# Side-chain replacements in a nanobody directed at a DinB family protein

The target is a DinB family protein from Bacillaceae, with the sequence: MGELLEHIAIICEADWRIANEATQEEMETFYANVSYKTIKSIENGLMTNFHSLKNNYMKLSDTELLSRTTSYWGVTYTRYEWLLEILAHVYHHRGQLHAMLVHCYNQDPKILMFE

The starting nanobody, numbered sequentially along its chain, is: QVQLVESGGGLVQAGGSLRLSCAASGRTFSTYDMGWFRQAQGKEREFVATIEPYDSSTYYTNSVKGRFTISRDDATNTVYLQMNSLKPEDTAIYYCAAVRHLFPSHYDNEKIYNYWGQGTQVTVSS

Structure prediction before any mutation:
Amino acid sequence: MGELLEHIAIICEADWRIANEATQEEMETFYANVSYKTIKSIENGLMTNFHSLKNNYMKLSDTELLSRTTSYWGVTYTRYEWLLEILAHVYHHRGQLHAMLVHCYNQDPKILMFE
Amino acid sequence: QVQLVESGGGLVQAGGSLRLSCAASGRTFSTYDMGWFRQAQGKEREFVATIEPYDSSTYYTNSVKGRFTISRDDATNTVYLQMNSLKPEDTAIYYCAAVRHLFPSHYDNEKIYNYWGQGTQVTVSS
Repeated sequence: MGELLEHIAIICEADWRIANEATQEEMETFYANVSYKTIKSIENGLMTNFHSLKNNYMKLSDTELLSRTTSYWGVTYTRYEWLLEILAHVYHHRGQLHAMLVHCYNQDPKILMFE
Repeated sequence: QVQLVESGGGLVQAGGSLRLSCAASGRTFSTYDMGWFRQAQGKEREFVATIEPYDSSTYYTNSVKGRFTISRDDATNTVYLQMNSLKPEDTAIYYCAAVRHLFPSHYDNEKIYNYWGQGTQVTVSS
């Protein structure tokens, strides 16, 4: 549960870095240095990373938004298309979280307390 | 140092079964997407299966659906591939792979995975 919550909090920043051509090594370094160990830090991280992603996209010109970048595994999208992939990625894990919470809530109401 | 070590390969007759194991060490892999790829003699390496962290969602290449099952045990840092109803065309070196950050729509692209084992040979005789 907590590992999924931490991952959701990280997605906006991680995926922004990939959309701007972060190398595999740069992504390993990023994950080595990010940690959210409490619910409060997860909440703050999510808000910070979402606002950073929003601000980064709002600064892009129309030309930059439609320009293409290539991930370290060779997938090429426009920055606009990367934004759609980022949203899809967030919603993918939101769906997993929702299913886990429904399951845990129905079986043990107290298991939803974040440790 | 991160290591992935495959085991359980061998020679089996068509219609038989094998279970491959991939023991991971050097860090906890509970937040990693884990997968199996295979390479037959003279062919490019191809995707077999992947399993997500968190809810253990699974994905398979079409030729193995219904015959192969990927599973994970995060407590022992191990990923398994149960291979049933084996065919001669399943003959290959099987590689375990892992990545910390996977876009779900790209799960079958081998270049996204940054940790790899050395492989284990599976040979299916007719």

All structures and changes in binding described here come from computation, not from measurement.

1. Incorporating T31R/S56G/I112M is predicted to leave affinity about the same. In the binder's CDR1, Arg31 keeps the packing of threonine against target Glu3 and adds salt bridges to Glu3 and Glu6. In CDR3, Met112 behaves like isoleucine, lying against target Trp73 with its backbone hydrogen-bonded to Tyr72. Binder position 56 makes no stable contact in either form. The new charge pairs bring no net benefit in this combination, and the starting design remains the current lead.

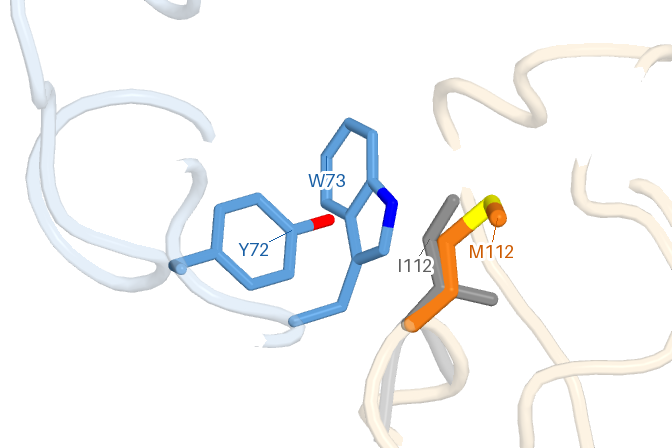
I112M beside target Tyr72 and Trp73, with the old side chain in gray, the new one in orange and target residues in blue. Here and below, any dashes link polar atoms that lie close in one sampled model; the description keeps to bonds found in a majority of the models.

2. For the binder in complex with the target, R100L/S105K/I112V is a predicted affinity-reducing change. Binder Leu100 still rests against target Tyr31, while Lys105 exchanges the serine hydrogen bond to target Glu85 for a salt bridge and also bonds to Tyr77. However, binder Val112 lacks the backbone bond to target Tyr72, and binder His106 loses its hold on Trp73 and its packing against Tyr77. The long lysine may crowd its neighbor, although no replacement is isolated. The variant is dropped.

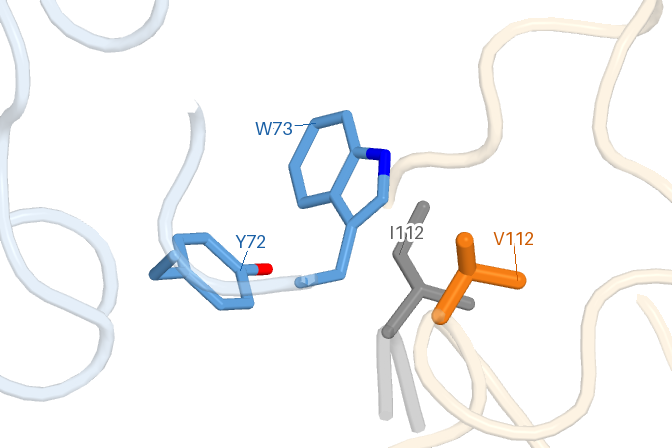
I112V with target Tyr72 and Trp73.

3. Of the current lead and the Y54Q/R100L/I112Y variant, the better predicted binder is the lead, by a wide margin. The variant cannot be placed reliably on the target, so its contacts are unknown. In the lead, Tyr54 of CDR2 lies against the target's helical residues Glu3, Leu4, His7 and His93. Removing that ring is a plausible cost, as is adding bulk at binder position 112. None of these replacements is kept.

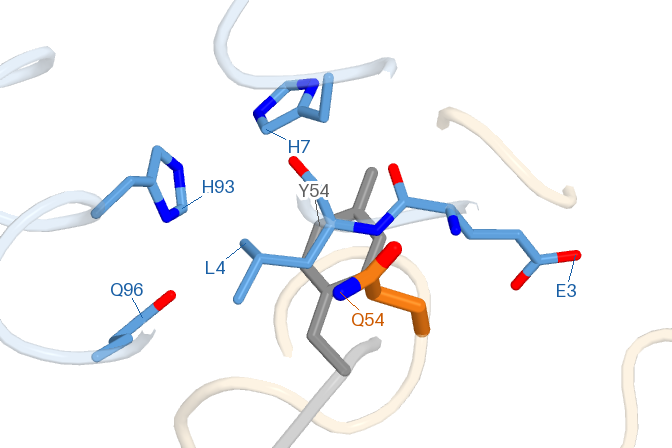
Y54Q with target Glu3, Leu4, His7, His93 and Gln96.

4. Binding after T31S/P104S/H106E is computed to be much weaker. Binder His106 packs against target Trp73, Val75 and Tyr77 and hydrogen-bonds to the aromatic pair, whereas Glu106 only grazes Trp73 and Val75. A carboxylate probably suits this largely nonpolar surface poorly. Binder Ser104 also gives up the proline's contact with target His89, and Ser31 scarcely reaches target Glu3, so the cost may be shared. The current lead stands.

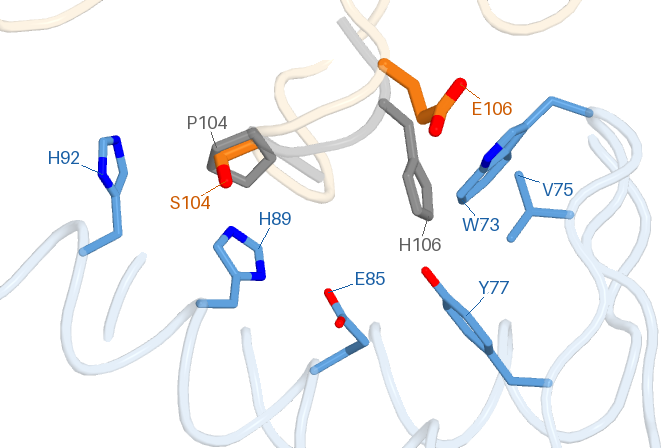
H106E and P104S with target Trp73, Val75, Tyr77, Glu85, His89 and His92.

5. The predicted effect of S105D is to keep affinity essentially unchanged. Binder Ser105 hydrogen-bonds to target Glu85, and aspartate instead places a like charge beside it. Repulsion would be expected, but new packing of binder Phe103 against target His89 may offset it. The replacement is not retained.

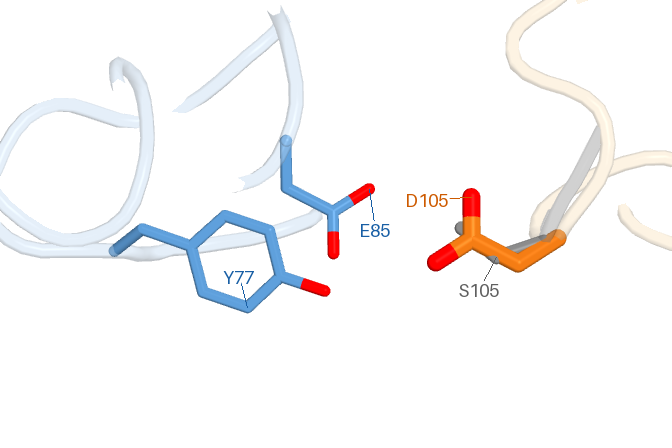
S105D with target Tyr77 and Glu85.

6. The I112L/N114W/Y115F variant is predicted to bind the target more tightly than the current lead. Binder Asn114 touches target Gln24 and hydrogen-bonds to Glu28; the larger Trp114 spreads across Gln24, Met27 and Glu28 and hydrogen-bonds to Tyr72. An indole offers both a broad face and a donor, which may suit this junction of helix and loop. Binder Leu112 preserves the isoleucine contacts, Phe115 gives up the tyrosine's contact with target Glu28, and binder His101 shifts from target Asp15 and Tyr31 toward His93. The three replacements are carried forward together.

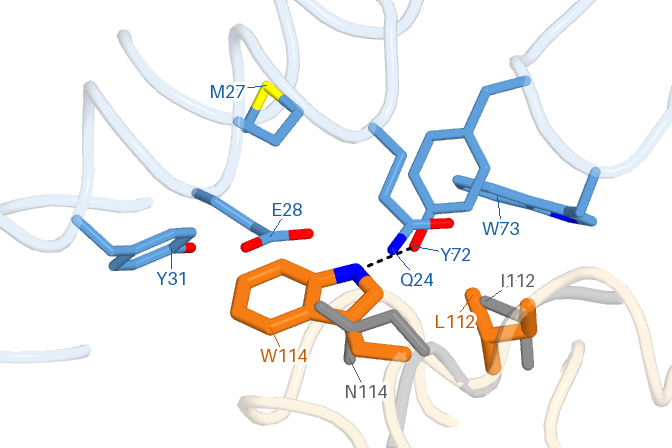
N114W and I112L with target Gln24, Met27, Glu28, Tyr31, Tyr72 and Trp73.

7. Incorporating L102F is predicted to boost affinity. Binder Leu102 packs against target Ile18, Tyr31, Tyr72 and Trp73, yet Phe102 retains only the backbone hydrogen bond to His89, so its own contacts do not explain the gain. The effect may be indirect, since the neighboring binder His101 leaves target His7 and His93 to lie against Ala14 and Met27 and bond to Asp15. This variant becomes the current lead.

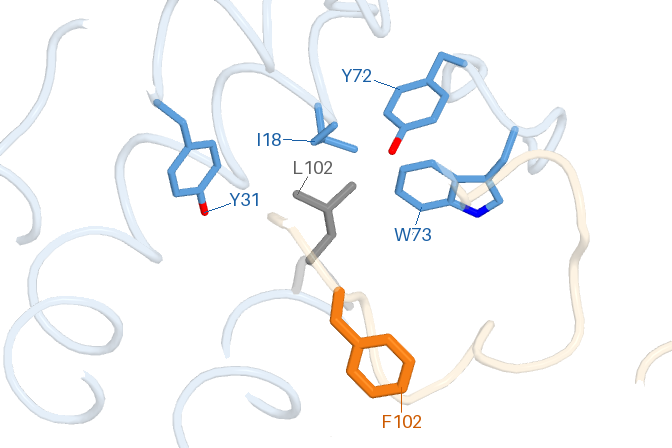
L102F with target Ile18, Tyr31, Tyr72 and Trp73.

8. In the modelled complex, D55N/F102L/F103Y is an affinity-reducing change. Binder Asn55 engages target Gln96 just as aspartate does, while Tyr103 keeps most of the phenylalanine's packing but loses target His89. Binder Leu102 regains target Tyr31 and Tyr72, and His101 loses target Ala14 and Met27. Undoing the replacement of round 7 probably contributes, and the share of the other two is unresolved. The current lead is kept.

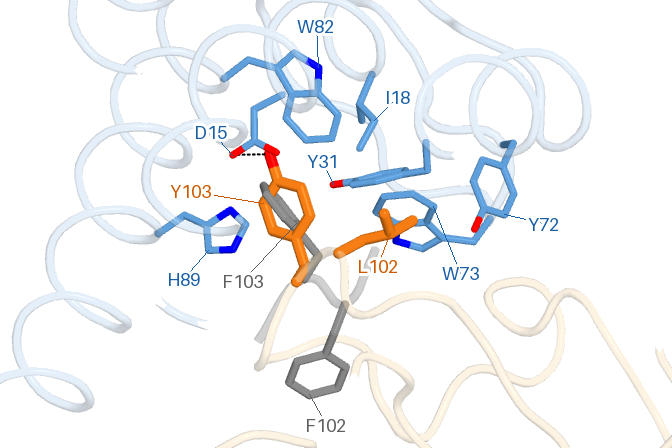
F103Y and F102L with target Asp15, Ile18, Tyr31, Tyr72, Trp73, Trp82 and His89.

9. Between the current lead and the N109Q variant, neither is predicted to be the clearly better binder. The longer glutamine in CDR3 still lies against target Trp73 but loses the asparagine's hydrogen bond to that residue's backbone. Meanwhile, binder His106 gains a hydrogen bond to target Trp73 and packing against Trp82, which may compensate. Asn109 stays.

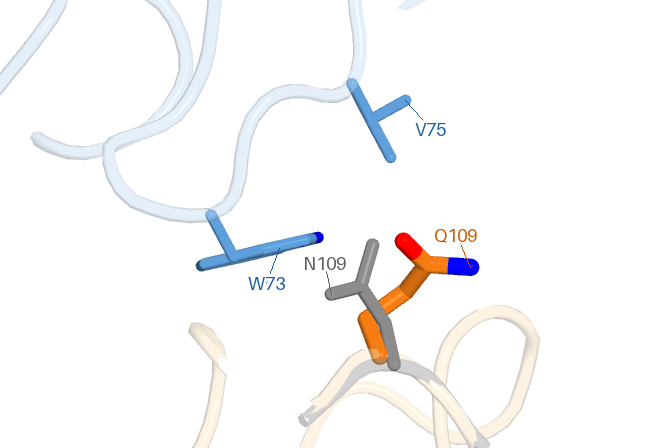
N109Q with target Trp73 and Val75.

10. Predicted binding after H101F is about the same. Binder His101 hydrogen-bonds to target Asp15 and Tyr31 and packs against Ala14, Met27 and Tyr31. The phenyl ring cannot form those bonds and settles instead among target Ile18, Tyr31, Tyr72 and Trp73. Nonpolar packing appears to substitute for the polar contacts without surpassing them, and the current lead keeps histidine.

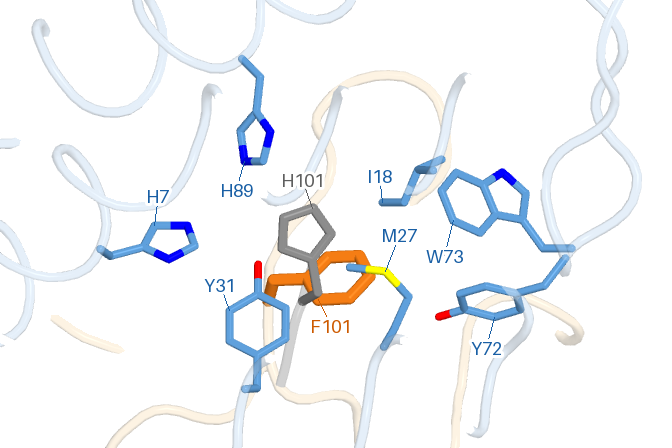
H101F with target His7, Ile18, Met27, Tyr31, Tyr72, Trp73 and His89.

11. The computed effect of Y54R/H101F/P104R is to lower affinity. Binder Arg54 forms a salt bridge with target Glu3 but forfeits the tyrosine's broad packing, and the adjacent Asp55 releases target Gln96. Binder Arg104 bonds to target His92 while losing His89, and Phe101 now lies against target Leu4, His7 and His93. Since H101F alone is neutral, the arginines are the likelier cause, perhaps because flexible, charged chains are poor substitutes for rigid rings. The variant is set aside.

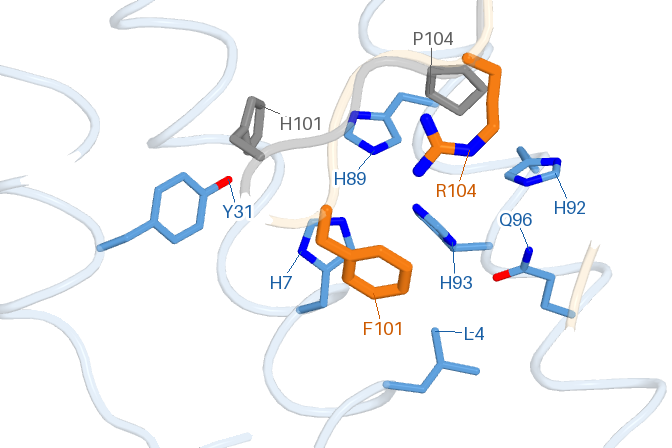
H101F and P104R with target Leu4, His7, Tyr31, His89, His92, His93 and Gln96.

12. The E52T variant is predicted to bind less tightly than the current lead. Glu52, in the binder's CDR2, hydrogen-bonds to target His92 and Gln96, which lie a helical turn apart, and also packs against His92. Threonine makes only glancing contact with Gln96 and is probably too short to bridge the pair. Glu52 is retained.

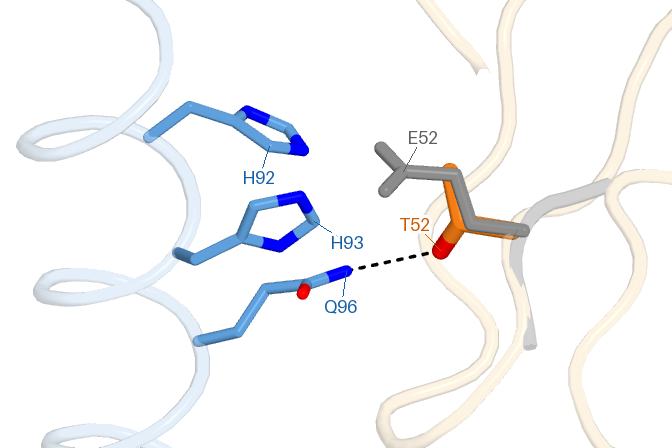
E52T with target His92, His93 and Gln96.

13. Incorporating W114S is expected to reduce affinity sharply. In the current lead, Trp114 covers target Gln24, Met27, Glu28, Tyr31 and Tyr72, with hydrogen bonds to Tyr72 and, through its backbone, Gln24. Serine merely touches Gln24 and bonds to Glu28. Binder Phe103, Pro104 and His106 also lose some packing, and a restored salt bridge from binder Arg27 to target Glu28 does not make up the difference. This single replacement suggests that the tryptophan anchors CDR3, and Trp114 stays.

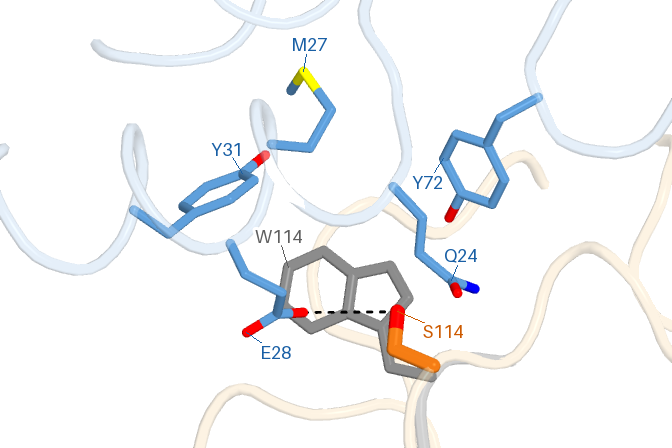
W114S with target Gln24, Met27, Glu28, Tyr31 and Tyr72.

14. For the bound nanobody, L112I is a predicted affinity-reducing change. Both isomers lie against target Trp73 and make the backbone hydrogen bond to Tyr72, so local contacts do not account for the difference. Branching nearer the backbone may alter the shape of CDR3, as binder His101 moves from target Ala14, Asp15 and Met27 to His7 and His93. Leu112 is kept.

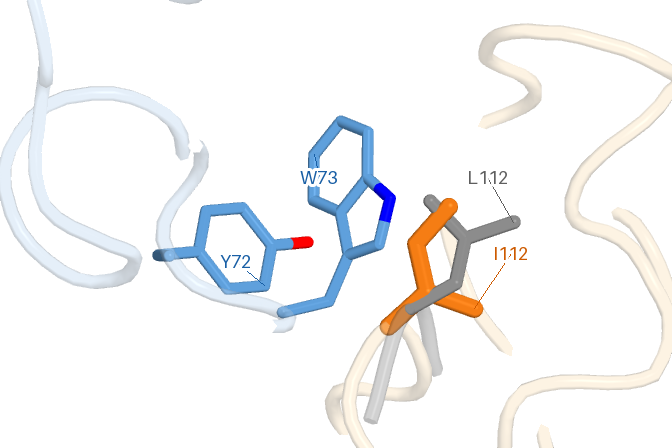
L112I with target Tyr72 and Trp73.

15. Of the current lead and the L112W variant, the lead is predicted to be by far the better binder. Binder Trp112 keeps the contacts with target Tyr72 and Trp73, while binder His101 again moves toward target His7 and His93. A similar shift accompanies the gain in round 6, so it is unlikely to explain the loss alone. The indole may be too bulky for the loop to accommodate well, and the current lead is unchanged.

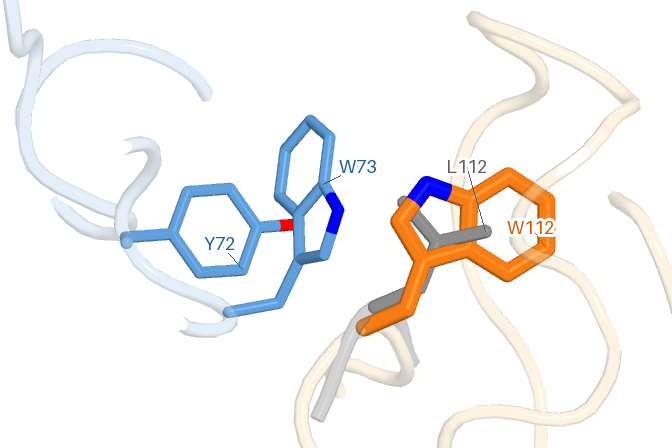
L112W with target Tyr72 and Trp73.

The best design overall carries L102F/I112L/N114W/Y115F, has a confidently modelled interface and is predicted to bind far better than the starting nanobody. Its sequence is: QVQLVESGGGLVQAGGSLRLSCAASGRTFSTYDMGWFRQAQGKEREFVATIEPYDSSTYYTNSVKGRFTISRDDATNTVYLQMNSLKPEDTAIYYCAAVRHFFPSHYDNEKLYWFWGQGTQVTVSS

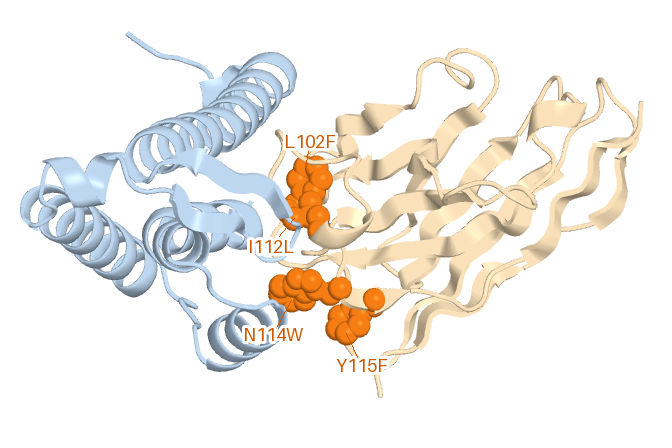
The whole final complex, with the target in pale blue, the binder in pale orange and the side chains that differ from the start as orange spheres.

The predictions favor a binder that engages this target mainly through CDR3. Single replacements support a broad aromatic side chain at position 114, where tryptophan spans the target surface from Gln24 to Tyr31 and reaches Tyr72. They also favor leucine over isoleucine or tryptophan at binder position 112 and phenylalanine over leucine at 102, possibly for reasons of loop shape. In CDR2, position 52 is best served by a long hydrogen-bonding side chain such as glutamate, able to reach target His92 and Gln96.

Combined replacements suggest, less firmly, keeping the rings of binder Tyr54, Phe103, Pro104 and His106. There is more latitude at positions 101, 105 and 109, which tolerate phenylalanine, aspartate and glutamine respectively. The predictions argue against shortening position 52 or 114, placing a large aromatic residue at 112, or exchanging well-packed rings for charged side chains; no variant that adds a salt bridge improves predicted binding.